A nanobody interface with a Sphingomonas GNAT family N-acetyltransferase

The starting design is a nanobody of 112 residues that sits across a helical stretch and neighbouring loops of its target, a GNAT family N-acetyltransferase from Sphingomonas. All structures and binding effects described here are computed rather than measured.

The target sequence is: MTIIDDRDNHGKMTHQDMKPDRITFRDECPADAAVIRRAHASHWRAPPGFDLPAALLAPLLDQQHRLQERHIAATHPGADRRMIITDGVAVGRICLNRDARPWQIVDFALVVDAQGLGIGRAVLNAVKDEAARAGAAILLEVARDNARAQAFYHRAGFGPAGGDSGTHFRLMWSIG

The starting nanobody, numbered sequentially rather than by an antibody scheme, is: EVQLVESGGGLVQAGGSLRLSCVASGINIEFELLAWYRQPPGNERDWVATILDDLILYADSVKGRFTVSRDNAKNTLYLQMNSLEPEDTATYYCWDYKYNIWGQGTLVTVSS

This is the structural model for those sequences.
């Protein structure tokens, strides 16, 4: 259930503008719930034909966030839950399950105003460096209808892993 | 393969009740975002209700008269329709967000 949408600001921000020392990680704590909820909401996509009064969308997105959090806790209890920090501010979260090989990016989301700035790529590069040192490949799943996230991961060197589902592609990155 | 199959439609007099069923296969409905829609004859499809876990939302036109429930053991979503009015006449559809799939629909006709 990987959720990332690196919105390109029409090519105005390049990967070369991002410095690795501009992001840091820290462990998630309960106070981060609001940032994580906002990050999840910013990646929601209305499917074709979706018809829900706009006033009802917020409670629906809150419920989706709660279910996603329960799912992660139930299926990946040992996952490393990292807040993504830029300029001293939490702007998103990445959940990384390292309990088995390959490692798995379980969840990866940024708040809307942190998207399109190269932050997502800097986070992936940091995780790839860790995985390389551990001799691990990285697996993730991306929704079939999420072309922006698919393009983002392909640019980051992820390719088909096989075993796709009816709703998601499975993508893998490895050093070899 | 993911499928949704509606049933339970029929002819009912105004003021009456019907219960519609949507049997799902290929997905576990417990955690799915599911909805009921209806299409009155000659009109566009209208939203009726949405369920996601314990959150249930209703269109104003059916609030208080219709109730959504689900039976996880039977993988079935229900729409209980009470106090039916002729304007409730429509083909009723079950819909799944994740797969963006629809059932074939079940016709409800409410006579005056």
């Amino acid at each position: 259930m990987t959720i990332i949408d690196d919105r390109d600001n029409h090519g105005k921000m390049t990967h070369q503008d991002m410095k690795p020392d501009r992001i840091t990680f820290r462990d998630e704590c309960p106070a981060d719930a609001a940032v994580i909820r906002r990050a999840h909401a910013s990646h929601w996509r209305a499917p074709p034909g979706f018809d829900l009064p706009a006033a009802l969308l917020a409670p629906l997105l809150d419920q989706q966030h709660r279910l996603q959090e329960r799912h992660i806790a139930a299926t990946h209890p040992g996952a490393d839950r990292r807040m993504i920090i830029t300029d001293g501010v939490a702007v998103g979260r990445i959940c990384l399950n390292r309990d088995a090989r390959p490692w798995q990016i379980v969840d990866f989301a940024l708040v809307v105003d942190a998207q399109g700035l190269g932050i997502g790529r800097a986070v992936l590069n940091a995780v790839k460096d860790e995985a390389a040192r551990a001799g691990a490949a990285i697996l993730l799943e991306v929704a079939r209808d999420n072309a922006r996230a698919q393009a983002f991961y392909h640019r980051a060197g992820f390719g088909p892993a096989g075993g796709d589902s009816g709703t998601h592609f499975r993508l893998m990155w490895s050093i070899g | 393969e993911v499928q949704l199959v509606e049933s339970g439609g029929g002819l009912v007099q105004a003021g009456g009740s019907l219960r519609l069923s949507c049997v799902a296969s290929g997905i576990n409905i417990e955690f799915e975002l599911l909805a009921w829609y209806r299409q009155p004859p000659g009109n566009e499809r209208d939203w009726v209700a949405t369920i996601l876990d314990d959150l249930i939302l209703y269109a104003d036109s059916v609030k208080g008269r219709f109730t959504v429930s689900r039976d996880n053991a039977k993988n079935t979503l229900y729409l209980q329709m009470n106090s039916l009015e002729p304007e409730d006449t429509a083909t009723y559809y079950c819909w799944d967000y994740k797969y963006n799939i629809w059932g074939q629909g079940t016709l409800v006709t409410v006579s005056s």

Binder L33, L52, L55 and L57 cover the helical surface formed by target L56, L60, Q63, Q64 and L67. Binder D53 and D54 hydrogen-bond to target Q63, and D53 forms a salt bridge with target R70. In CDR3, W95 and Y97 meet the target loop around W44 and P47, while K98 and Y99 rest on target T167. Framework residues Y37 and W47 also reach the target.

Relative to the starting design, the first candidate, L33V/Y97F, is predicted to disfavor complex formation. Valine shortens the side chain lying on target L60, and phenylalanine lacks the hydroxyl with which Y97 can hydrogen-bond to target W44 and the R45 backbone. Either loss could matter, but the candidate cannot be placed reliably on the target.

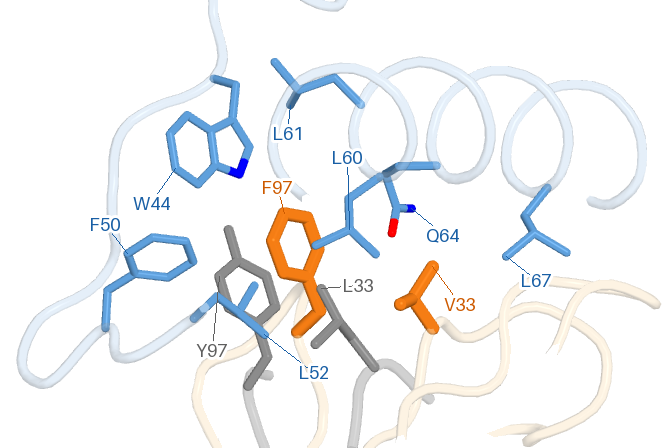
L33V/Y97F near target W44, L60 and Q64, with old side chains in gray, new ones in orange and target residues in blue. The close-ups each come from a single predicted structure, whose polar contacts are dashed; some don't hold up in repeat predictions, and the text doesn't count them.

L33D/Y97F pushes predicted binding downward. The same hydroxyl is removed, and a carboxylate replaces the leucine beside target L60, where shedding its water would probably be costly. Without a dependable pose, that explanation remains an inference.

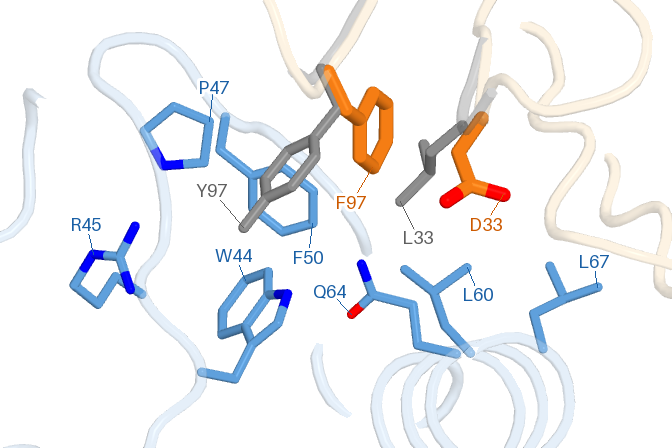
L33D/Y97F laid onto the earlier pose, near target W44, R45 and L60.

Once D54N/N100M is introduced, the nanobody is expected to become a weaker binder. Asparagine removes the charge from a hydrogen-bond partner of target Q63, while methionine replaces a binder residue that only grazes target P47 and P48. The new arrangement is uncertain, and neither mutation can be singled out.

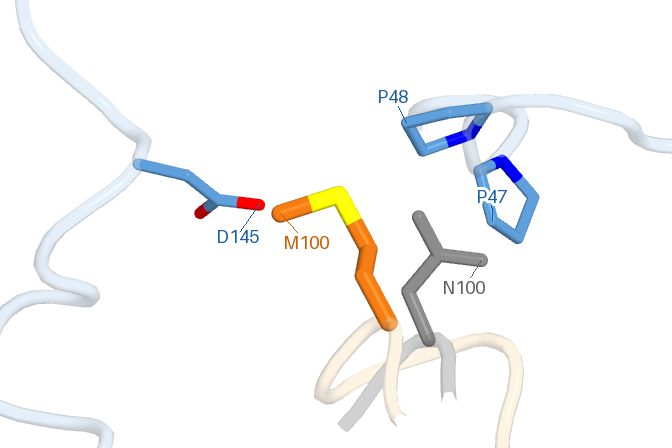
N100M beside target P47, P48 and D145.

In the modelled complex, Y97K is an affinity-reducing change. A flexible, charged chain replaces a tyrosine that hydrogen-bonds to the target loop and lies against its W44 and P47. No reliable placement emerges, but lost ring packing and a positive charge near target R45 are plausible costs.

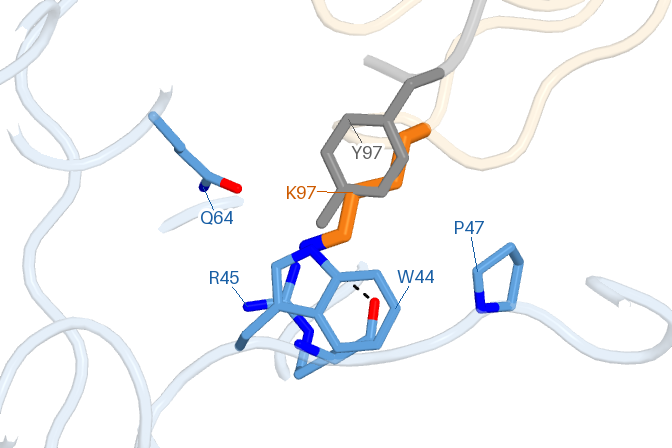
Y97K beside target W44, R45 and P47.

Carrying F31M/L55H, the nanobody is predicted to bind worse than the current lead, still the starting design. Binder F31 only brushes target L67, whereas L55 lies against target L60 and Q63. A more polar histidine may suit that partly hydrophobic patch poorly, although the pose is unresolved and methionine may also contribute.

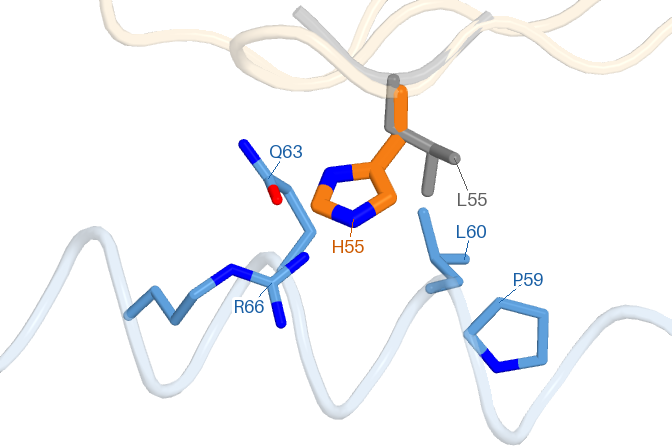
L55H laid onto the earlier pose, near target P59, L60 and Q63.

If the binder acquires D53W/D54Y, the complex is expected to be less stable. Two bulky aromatics replace the carboxylates that bond to target Q63, and the salt bridge to target R70 is no longer possible. Lost polar contacts or crowding could be responsible, but the structure is too uncertain to distinguish them.

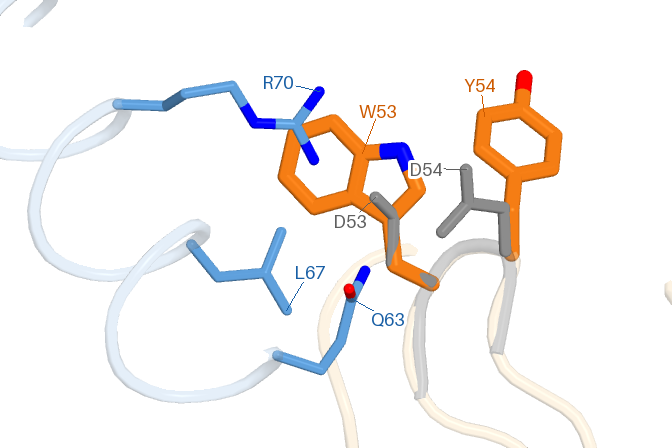
D53W/D54Y laid onto the earlier pose, near target Q63, L67 and R70.

Relative to the current lead, Y97K/K98D seems to favor complex formation in the prediction, and both mutations are carried forward. K97 leans on target W44 without the tyrosine's hydrogen bonds, and D98 scarcely reaches target T167. Elsewhere, binder L33 gains target W44, binder L55 gains target P59, and binder W47 exchanges target P53 for F50, while binder Y37 loses its hydrogen bond to the target D51 backbone.

Because Y97K alone is unfavorable, K98D makes the difference in this pairing, though its effect without Y97K is unknown. Its own contacts explain little. One possibility is that replacing the neighbouring lysine with an acid offsets the positive charge brought near target R45.

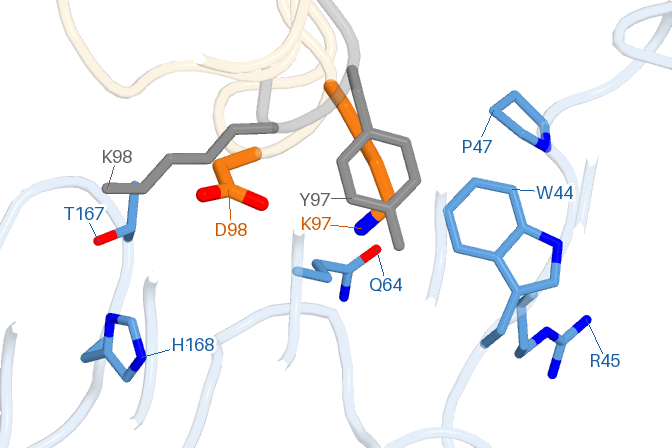
Y97K/K98D beside target W44, R45, P47 and T167.

L33H/D53Y pushes computed binding sharply downward. Binder L33 now touches both target W44 and L60, so histidine puts polar atoms into a hydrophobic junction between loop and helix. Tyrosine meanwhile gives up the charge that pairs with target R70. No trustworthy pose shows how the loss is divided.

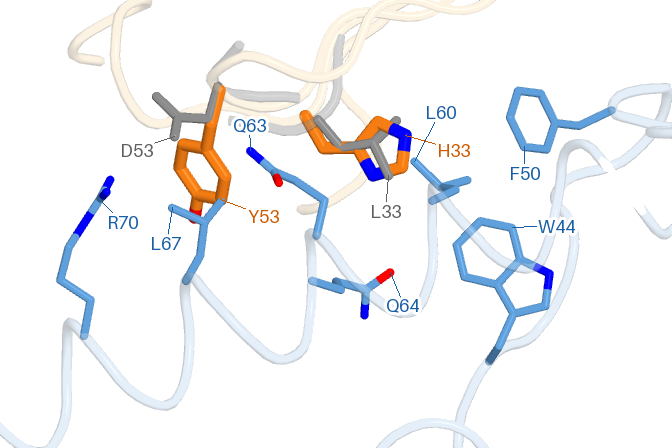
L33H/D53Y laid onto the earlier pose, near target W44, L60 and R70.

Once L33F/D98S is introduced, the nanobody becomes a much weaker binder in the model. Phenylalanine remains hydrophobic but may be too broad for the space between target W44 and L60. Serine removes the acid that makes only marginal contact with target T167 yet may balance binder K97. Both readings are tentative, since the placement is unreliable.

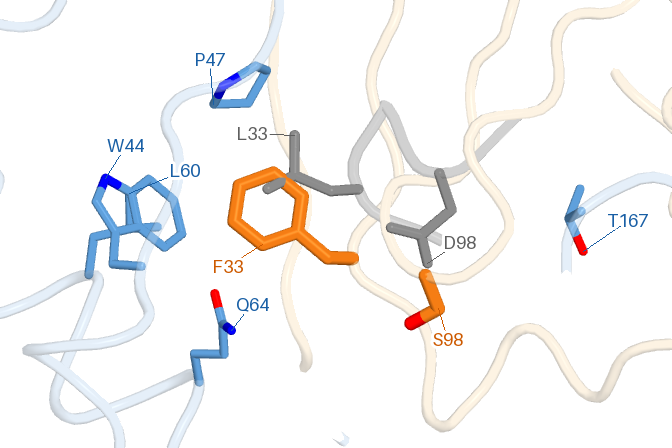
L33F/D98S beside target W44, L60 and T167.

For the binder in complex with the target, F31L is a predicted affinity-enhancing change, and it joins the current lead. Phenylalanine skims target L67 and R70, and leucine skims only L67. Farther away, binder W47 returns from target F50 to P53, and binder W95 picks up F50. A smaller residue at the rim may let the nanobody settle better, but the local contacts do not explain the gain.

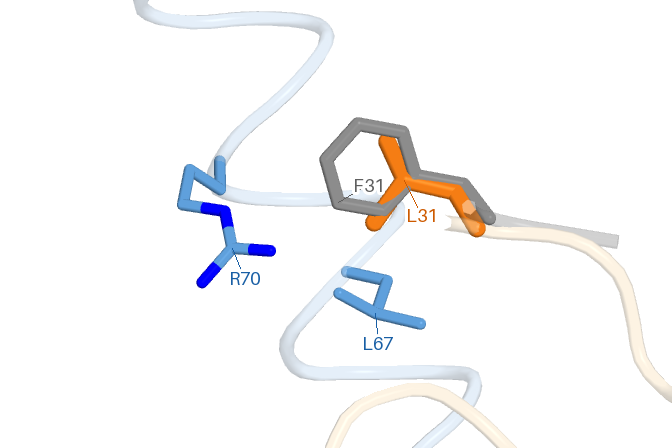
F31L beside target L67 and R70.

Carrying D53Y/I56T, the nanobody is predicted to bind better than the current lead, and both mutations are kept. Binder position 53 loses its hydrogen bond to target Q63 and its salt bridge, and the ring instead lies against target L67 and R70. Arginine offers a long chain and a flat charged group, both suitable partners for an aromatic side chain. Binder position 56 has no persistent target contact before or after, which points toward the tyrosine without excluding an indirect effect of threonine. The earlier loss with L33H/D53Y now looks more likely to stem from histidine, although the backgrounds differ.

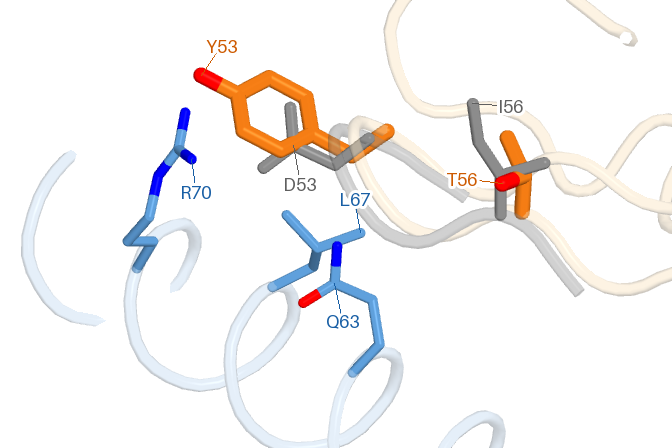
D53Y/I56T with target Q63, L67 and R70.

Y99D pushes predicted binding steeply downward. The tyrosine rests on target G166 and T167, whereas aspartate makes no lasting contact. Glycine leaves the backbone accessible to a flat ring, and a short, strongly hydrated carboxylate probably cannot cover that surface.

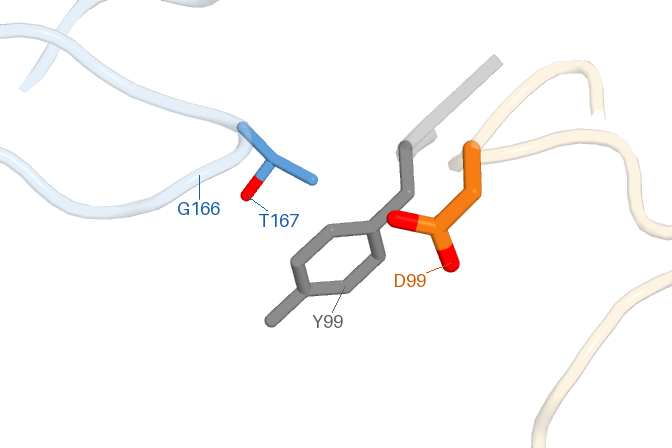
Y99D beside target G166 and T167.

Relative to the current lead, Y53D/D98S is computed to disfavor complex formation. Aspartate recovers the hydrogen bond to target Q63 and the salt bridge to R70, so these bonds do not guarantee a better design. Serine remains as marginal to target T167 as the acid it replaces, but binder K97 loses contact with target P47. The result fits a preference for Y53, a supporting role for D98, or both.

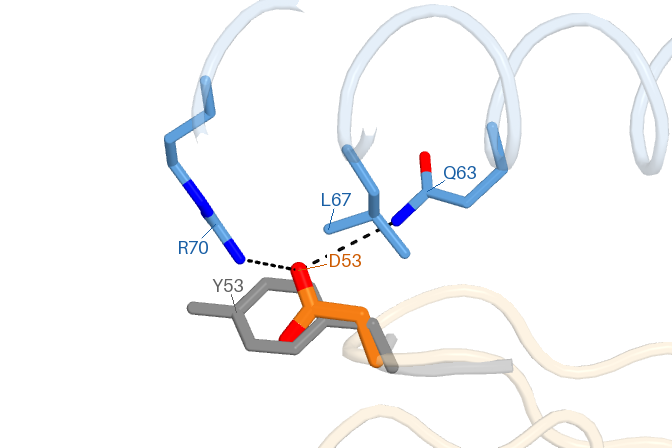
Y53D beside target Q63, L67 and R70.

W95I sends modelled binding far downward. Tryptophan lies against target P47, a favorable pairing of aromatic and proline rings, while isoleucine keeps no steady hold on the target. Binder K97 also loses target W44, and a new contact between binder N100 and target P48 does not compensate. Hydrophobicity alone appears insufficient here without the reach and flat face of the indole.

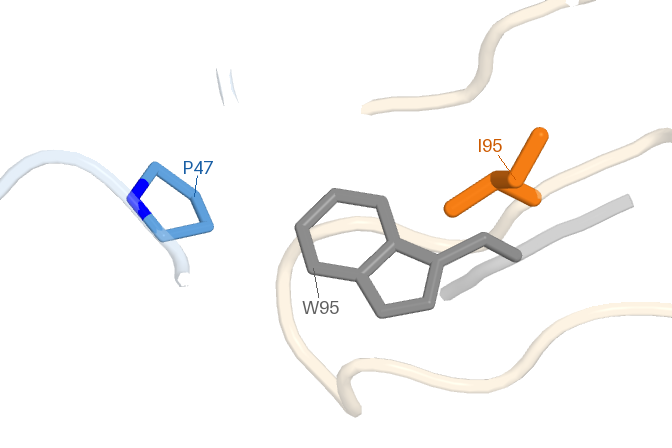
W95I beside target P47.

Once T50Y/Y58F is introduced, the nanobody is expected to be a weaker binder. Binder T50 only brushes target F50 and L60, while the new tyrosine presses against target F50 and L52. Binder position 58 loses its hydroxyl and its faint contact with target L56. The added packing brings no net benefit, and the contacts do not show why.

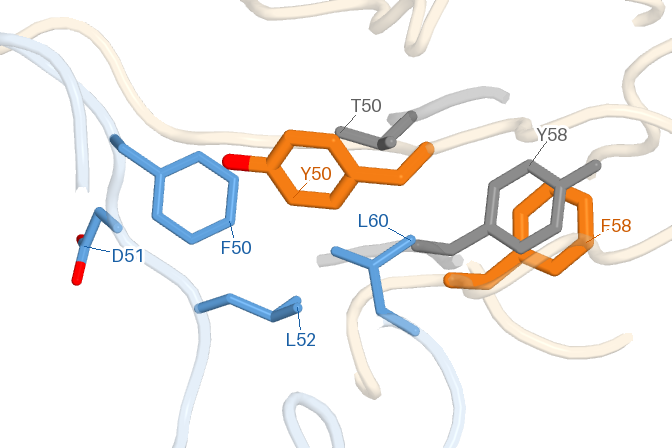
T50Y/Y58F with target F50, D51, L52 and L60.

The best design overall carries F31L/D53Y/I56T/Y97K/K98D. It is predicted to bind far better than the starting design, with moderate confidence in the modelled interface.

Its sequence is: EVQLVESGGGLVQAGGSLRLSCVASGINIELELLAWYRQPPGNERDWVATILYDLTLYADSVKGRFTVSRDNAKNTLYLQMNSLEPEDTATYYCWDKDYNIWGQGTLVTVSS

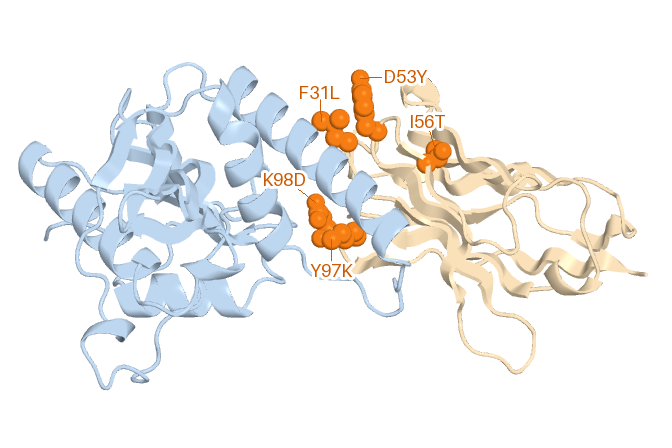
The whole final complex, with the target in pale blue, the binder in pale orange and side chains that differ from the start as orange spheres.

The predictions favor a binder that covers the target's helical surface with aliphatic side chains and meets its loops with aromatic rings. Binder L52, L55 and L57 cover the patch from target L56 to L67, and binder L33 links target W44 and L60. Every candidate replacing L33 fares worse, although each carries a second mutation. At the edge of this patch, the favored combination has leucine at binder position 31, tyrosine at 53 against target L67 and R70, accompanied by T56, and aspartate at 54 bonding to target Q63.

On the loops, the clearest predicted preferences are for binder W95 against target P47 and binder Y99 against target G166 and T167. Binder K97 lies on target W44 and P47 but close to the like charge of R45, and is favored only alongside D98 among the combinations tried. The predictions argue against separating that pair, exchanging the rings at 95 and 99 for smaller side chains, introducing histidine among the contacting leucines, or placing bulky aromatics at both 53 and 54.